User: The target is a DUF1992 domain-containing protein from an Acidimicrobiia bacterium. Its site is mostly helical and rich in charged side chains, and the binder is an antibody Fv.

Target: MPRPSDDFIEKAITDAIDAGEFSGLPGEGEPIAGLGDSYDPAWWAKSKIQKERAHDREMAVREDLPGLLRRAFAADTEGEAATRFSAINATLAAAAIPRLDEEALLDKWRRAQRP

Starting design: VH: QVQLVQSGAEVKKPGSSVKVSCKASGGTLSSLNFGWVRQAPGQGLEWVGSVSTTRGTANYARKFQGRVTITADKSSNIAYMELTSLRFEDTAVYYCARANFRHGLIKGEIEGIDLDVWGQGTTVTVSS VL: QSALTQPPSASGSPGQSVTISCTGTYNDIGGGKDVSWYQQHAGKVPKLMIFEDGRRSSGVPDRFSGSKSGNTASLTVSGLQAEDEADYYCSSWDNSLKALVFGGGTKLTVL

In silico complex, binder last:
Amino acid sequence: MPRPSDDFIEKAITDAIDAGEFSGLPGEGEPIAGLGDSYDPAWWAKSKIQKERAHDREMAVREDLPGLLRRAFAADTEGEAATRFSAINATLAAAAIPRLDEEALLDKWRRAQRP
Amino acid sequence: QVQLVQSGAEVKKPGSSVKVSCKASGGTLSSLNFGWVRQAPGQGLEWVGSVSTTRGTANYARKFQGRVTITADKSSNIAYMELTSLRFEDTAVYYCARANFRHGLIKGEIEGIDLDVWGQGTTVTVSS
Amino acid sequence: QSALTQPPSASGSPGQSVTISCTGTYNDIGGGKDVSWYQQHAGKVPKLMIFEDGRRSSGVPDRFSGSKSGNTASLTVSGLQAEDEADYYCSSWDNSLKALVFGGGTKLTVL
Repeated sequence: MPRPSDDFIEKAITDAIDAGEFSGLPGEGEPIAGLGDSYDPAWWAKSKIQKERAHDREMAVREDLPGLLRRAFAADTEGEAATRFSAINATLAAAAIPRLDEEALLDKWRRAQRP
Repeated sequence: QVQLVQSGAEVKKPGSSVKVSCKASGGTLSSLNFGWVRQAPGQGLEWVGSVSTTRGTANYARKFQGRVTITADKSSNIAYMELTSLRFEDTAVYYCARANFRHGLIKGEIEGIDLDVWGQGTTVTVSS
Repeated sequence: QSALTQPPSASGSPGQSVTISCTGTYNDIGGGKDVSWYQQHAGKVPKLMIFEDGRRSSGVPDRFSGSKSGNTASLTVSGLQAEDEADYYCSSWDNSLKALVFGGGTKLTVL
């Protein structure tokens, strides 16, 4: 049978993911296009390829995120949990996704250790 | 903890179709991804495909392409696998499972999938 | 057809160690893809034991260990116990097939 703390952990994971989705709202960080003095026909193709690659990296990280969080919450010690939460934020930063609140996550890990 | 409860056993004729459901429970599950694995009598495990609620897309093993549709209803936390043009060799237990994806740094290629929560299985028998 | 090769059976006496091999190709295990191991008792659903080559799933005793070298992954069960009698399957992502592939399974018998 699942324990109550298991349901607590799954909700914490879902809430963390939902918070990250808000910070990814459309238009955030869009580049200013067309500032050059000369026309480059390939510029539009290069810009589109860069946007597609960035989107692919973001979606891959977001797809991985639930499993990464589950593994962090499964840590046996606070030090291990803190290290894993920090590594998750490094992964998010590399994909230009806003960071999760590590201290809030670590507090939730501590609470999940109590029956 | 997430629990996966599947629909009941099915007896089907060759040429028909079957739709198996998998209901996830355990809080808000907007981050849940599903894999489908089947096991014929006395045989090993075989990948059917997956659906990512993150991407909203499905992936199918080549063997099943064109005959299988895998979907998920995020609002009800139910995933479905529908297999059409059933054959005798499709007789198997069909499992849903929670899929945890891992991608590499290069172009988001999949490095692995692990299946850490399994449904009880749905027996599909194709018989004339 | 299985893309990963496992021995069909393995056996050991209580307290001994048994190693089950899982051999793939450069498209899966040899390409650095994660190996997972699943245990299935007769009539039961599979259970994840090992993921990411050697990481134990929650609640799995430390007498289960996994490793990988080249195209071959290994599951070692030390301190063999009666409840370890089950079928064991390895899995890996296959980059050519774009699918998860499983080994044919190994029936572990405790003598």

How should I read the outcomes?

Expert: Every structure and outcome here reflects a computed view of the interface, not a lab measurement. Each step edits the running best and is compared with it. Binder residues carry VH or VL, and all others are the target's. Numbering is sequential along each chain, not an antibody scheme.

User: VH S30 hydrogen-bonds to D18, VH H103 touches A60 and hydrogen-bonds to E63 and D64, and VH D114 forms a salt bridge with R71. Assume VH S30R, H103V and D114T are introduced. Is binding predicted to drop?

Expert: Yes, it's predicted to drop sharply. The variant cannot be placed reliably on the target. Valine lacks histidine's hydrogen-bonding groups and threonine lacks aspartate's charge, so lost polar contacts are a plausible cause, though no edit is isolated.

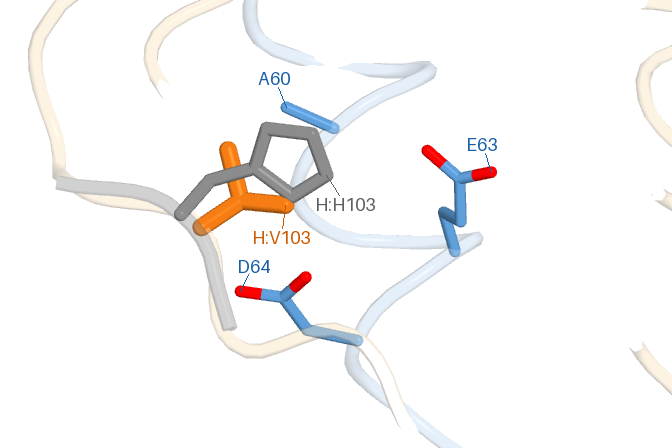
VH H103V is overlaid on the earlier pose beside A60, E63 and D64, with the old side chain gray, the new one orange and target residues blue. Here and below, any dashes link polar atoms that lie close in one sampled model; the text follows the consensus of the predictions, so the two can differ.

User: VH R98 pairs with E10 and lies against the similarly charged R70, while VL F51 rests on R71. Would VH R98Y with VL F51L help or hurt the predicted interaction?

Expert: Hurt, and badly. No dependable binding arrangement emerges. Losing the E10 salt bridge may outweigh any relief from repulsion, and the smaller leucine may cover R71 less well.

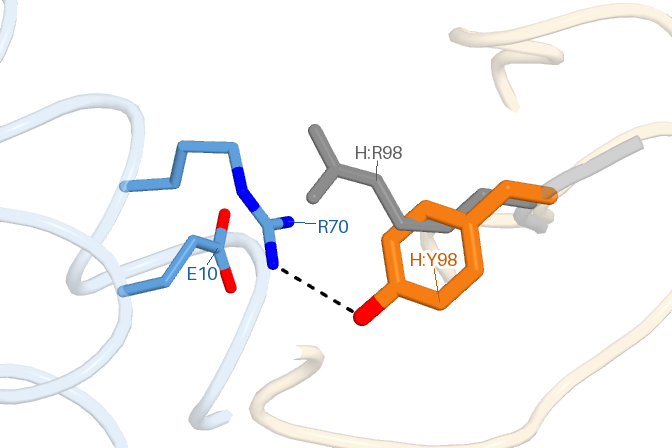
VH R98Y is shown with target E10 and R70.

User: VH S30 bonds to D18, and VH T54 sits against R62 and E63. Determine whether predicted binding rises after VH S30N and T54E.

Expert: No, it falls steeply. The pose is uncertain, but a glutamate beside E63 could be repelled, and asparagine might not preserve the D18 hydrogen bond.

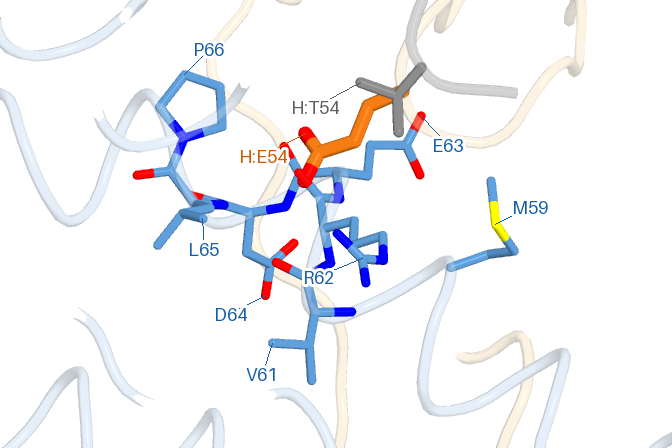
VH T54E is overlaid on the earlier pose, near target M59, R62, E63 and P66.

User: VH R102, in CDR-H3, only grazes D64, and VL R55, in CDR-L2, is close to the positive R84. How should a variant with VH R102F and VL R55K rank against the running best?

Expert: Above it in predicted binding, so both edits carry forward. VH F102 lies against G67, L68 and R71, while VL K55 gains a salt bridge to E80 and stays near R84. Glycine leaves the helix surface open, which probably suits a flat ring beside the leucine. Either edit, or both, could account for the gain.

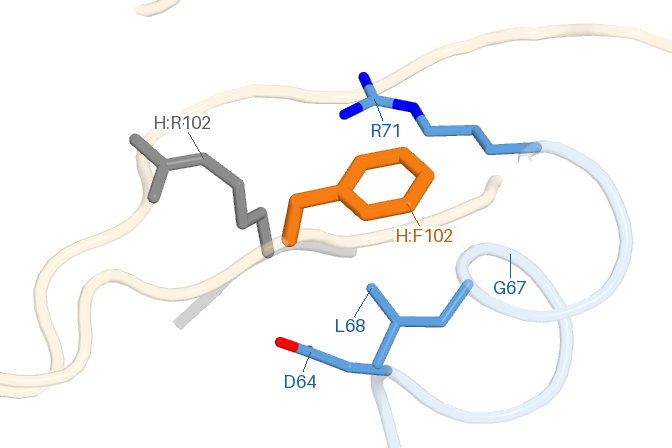
VH R102F is shown with target D64, G67, L68 and R71.

User: VH N100 touches G67 and hydrogen-bonds to R70, whereas VH L115 and VL K98 have no lasting target contact. Assume VH N100D, VH L115I and VL K98N are introduced. Is binding predicted to drop?

Expert: No, it's predicted to rise, and all three edits join the running best. VH D100 keeps the G67 contact and forms a salt bridge with R70, while the other two still make no stable contact. Elsewhere, VH N33 hydrogen-bonds to E63 and VL R56 pairs with D76, as VH R55 and VH F101 lose their packing against E63. Matching R70's charge is the likeliest explanation, though indirect effects of the other edits remain possible.

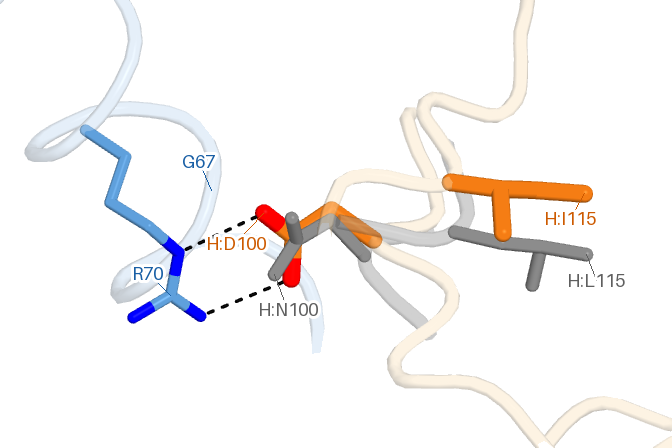
VH N100D and L115I are shown with target G67 and R70.

User: VH T28 skims E10 and T14, VH N33 bonds to E63, and VH F101 brushes E63 and D64. Would VH T28Q, N33G and F101M help or hurt?

Expert: Hurt, by a wide predicted margin. The complex has no trustworthy pose. Glycine removes the side chain that meets E63 and may loosen CDR-H1, but its effect cannot be separated from the others.

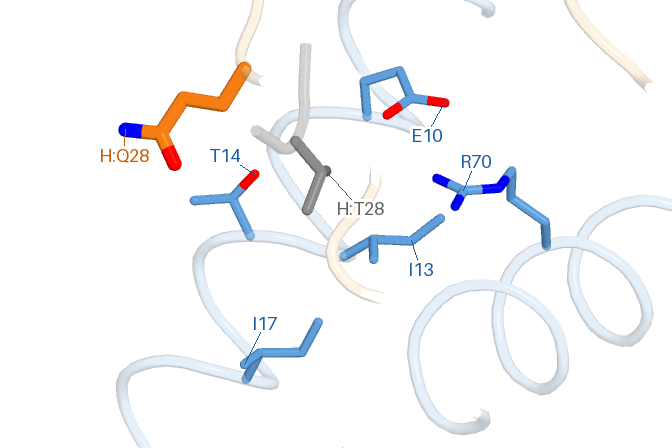
VH T28Q is overlaid on the earlier pose, near target E10, I13, T14 and I17.

User: VH S31 rests on P66, VH R55 touches A60 and pairs with E63, and VL D34 pairs with R71. Determine whether predicted binding rises after VH S31F, VH R55G and VL D34N.

Expert: No, it falls a long way. VH F31 meets I17 and E21 instead, VH G55 hardly reaches M59, and VL N34 has no stable contact. The link from VL R56 to D76 also disappears. The ring's new packing probably cannot repay the lost salt bridges.

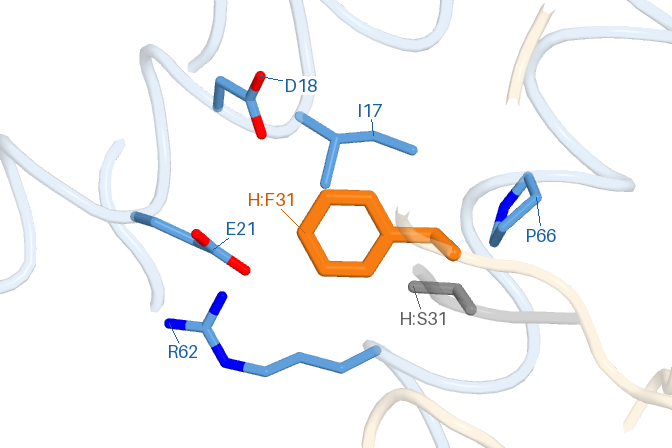
VH S31F is shown with target I17, D18, E21, R62 and P66.

User: VH D100 sits against G67 and pairs with R70, and VL D34 pairs with R71. How should a variant with VH D100E and VL D34V rank against the running best?

Expert: Far below it in predicted binding. Its placement is unresolved. Valine removes a charge partner for R71, and glutamate, though still acidic, may be too long for the space by G67.

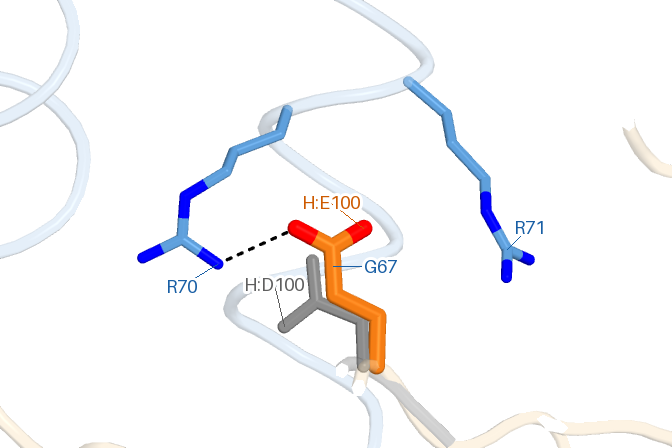
VH D100E is shown with target G67, R70 and R71.

User: VH T28 skims E10 and T14, VH R98 pairs with E10 alongside R70, and VH F102 covers G67, L68 and R71. Assume VH T28I, R98I and F102Y are introduced. Is binding predicted to drop?

Expert: Yes, it's predicted to drop heavily. There is no reliable pose to inspect. Isoleucine cannot keep the E10 salt bridge, which may be enough to explain the loss, so this says little about tyrosine alone.

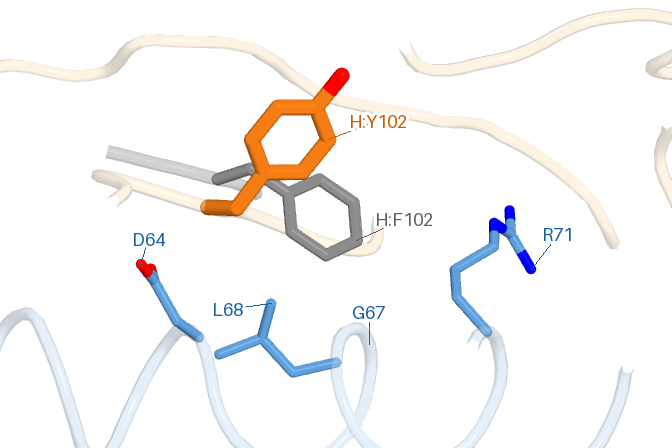
VH F102Y is shown with target D64, G67, L68 and R71.

User: VH F102 covers that same patch, and VH H103 hydrogen-bonds to D64 through both backbone and side chain. Would VH F102I and H103R help or hurt the predicted interaction?

Expert: Hurt. VH I102 keeps G67 and R71 but misses L68, and VH R103 trades the hydrogen bonds for a salt bridge to D64. Contacts with E63 and D76 also rearrange. Close fit may matter more here than an added charge pair.

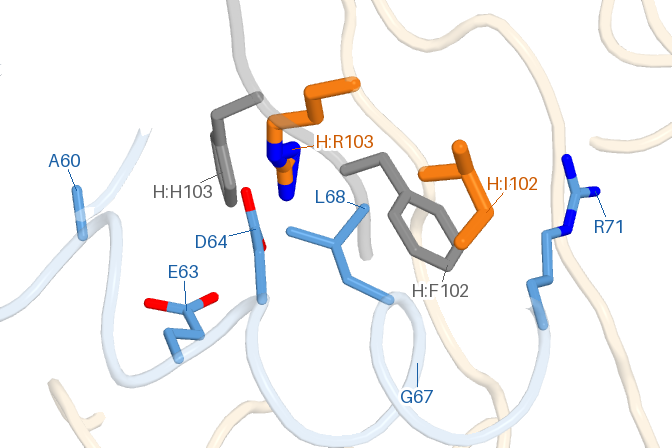
VH F102I and H103R are shown with target D64, G67, L68 and R71.

User: VH D100 meets G67 and R70, VH H103 bonds to D64, and VH K107 has no persistent contact. Determine whether predicted binding rises after VH D100K, H103N and K107S.

Expert: No, it falls. The binder shifts, with VH K100 pairing with D6 and E10 while VH R98 loses its E10 salt bridge. VH N103 lies against D64, G67 and L68, its backbone bonding to that of G67, and VH S107 remains unengaged. Reversing the charge at VH 100 may pull the loop toward different partners in a less favorable arrangement.

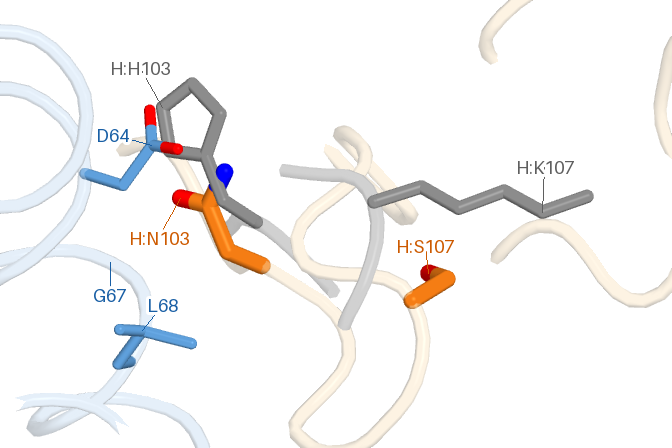
VH H103N and K107S are shown with target D64, G67 and L68, with the old binder overlaid on the new pose.

User: VH R98 contacts E10 and R70, VH F101 brushes E63 and D64, and VL D34 pairs with R71. How should a variant with VH R98S, VH F101Y and VL D34E rank against the running best?

Expert: Far below it, according to the prediction. VH S98 has no stable contact, while VH Y101 and VL E34 keep their predecessors' contacts. VH N33 also loses its hydrogen bond to E63. This points to the missing arginine as the main cost, without proving it.

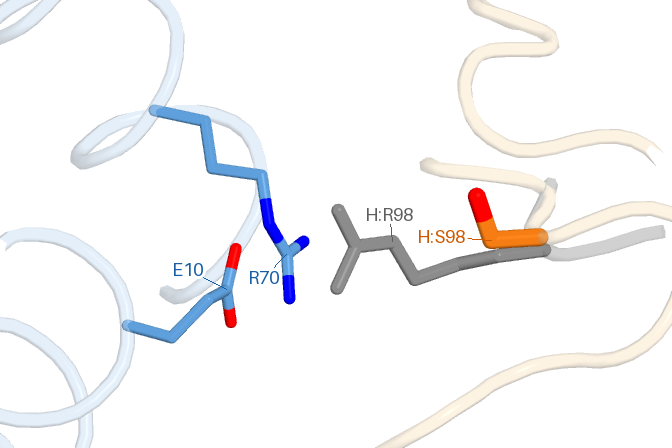
VH R98S is shown with target E10 and R70.

User: VH F101 lightly touches E63 and D64, and VL R56 pairs with D76. Assume VH F101L and VL R56K are introduced. Is binding predicted to drop?

Expert: No, it's predicted to stay about level, and the running best is unchanged. VH L101 makes the same light contacts, VL K56 lets go of D76, and VH S52 touches E63 as VH N33 leaves it. The ring and those lost contacts appear dispensable in this setting.

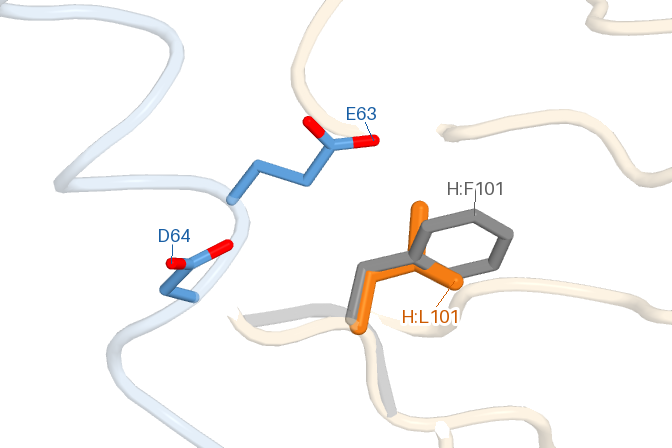
VH F101L is shown with target E63 and D64.

User: VH F101 brushes E63 and D64, and VH D114 pairs with R71. Would VH F101Y and D114K help or hurt?

Expert: Hurt, and severely in the prediction. No convincing pose is found. Lysine puts a positive charge where an acid meets R71, so repulsion is a likely cause, although the tyrosine may contribute.

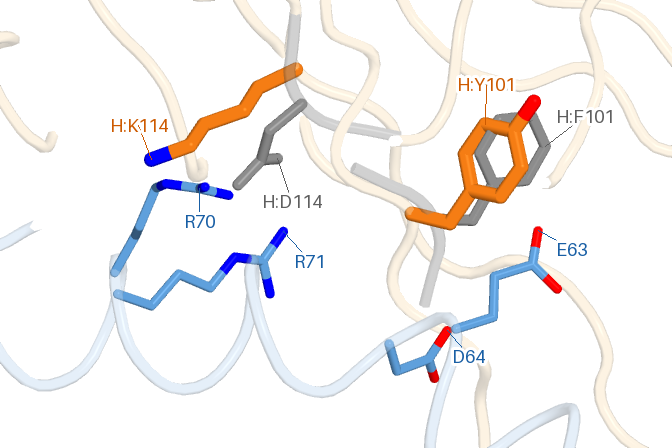
VH F101Y and D114K are shown with target E63, D64, R70 and R71.

User: VH R98 contacts E10 and R70, and VH F102 covers G67, L68 and R71. Determine whether predicted binding rises after VH R98K and F102K.

Expert: No, it falls greatly. The binder's position is uncertain. VH K98 keeps the charge but may lack arginine's reach and geometry, while VH K102 replaces a ring with a positive charge beside R71. Either could be responsible.

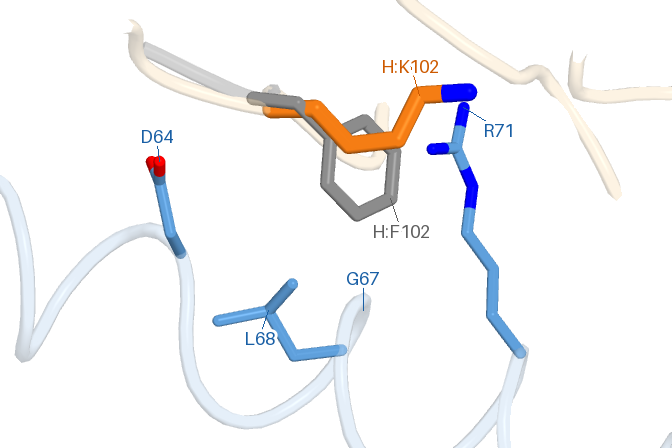
VH F102K is overlaid on the earlier pose, near target D64, G67, L68 and R71.

User: Which design is best overall?

Expert: The one from step five, which carries VH N100D, R102F and L115I with VL R55K and K98N. Its predicted binding ranks far above the start's, and its interface is modelled with confidence.

Final design: VH: QVQLVQSGAEVKKPGSSVKVSCKASGGTLSSLNFGWVRQAPGQGLEWVGSVSTTRGTANYARKFQGRVTITADKSSNIAYMELTSLRFEDTAVYYCARADFFHGLIKGEIEGIDIDVWGQGTTVTVSS VL: QSALTQPPSASGSPGQSVTISCTGTYNDIGGGKDVSWYQQHAGKVPKLMIFEDGKRSSGVPDRFSGSKSGNTASLTVSGLQAEDEADYYCSSWDNSLNALVFGGGTKLTVL

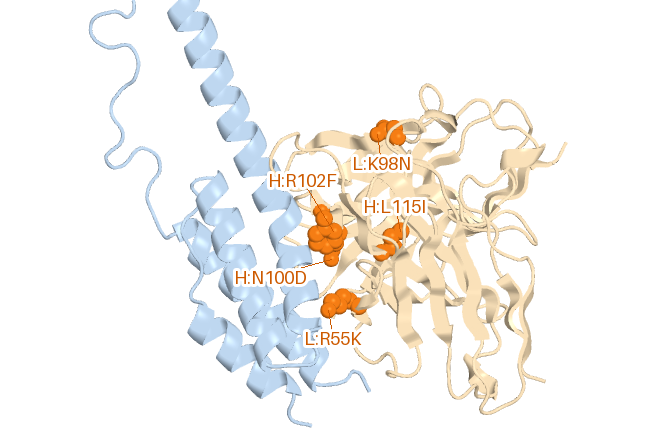
The final complex shows the target in pale blue, the binder in pale orange and side chains that differ from the start as orange spheres.

User: What does this target want from a binder?

Expert: The predictions favor acids around its arginines: VH D100 and VH D116 at R70, and VH D114, VL D34 and VL E52 at R71. They also favor arginine at VH 98 for E10, phenylalanine at VH 102 over G67 and L68, and a hydrogen-bonding histidine at VH 103 for D64. Around that core, VH R55 pairs with E63, VL K55 pairs with E80, and VL F51 covers R71 and A74. Leucine at VH 101 and lysine at VL 56 are tolerated together.

The predictions argue against replacing VH R98, removing or reversing the acids facing R70 and R71, putting a positive charge at VH 102, or adding an acid beside E63. Since every step combines edits, these preferences are inferences, and they are firmest where several variants agree, as at VH 98.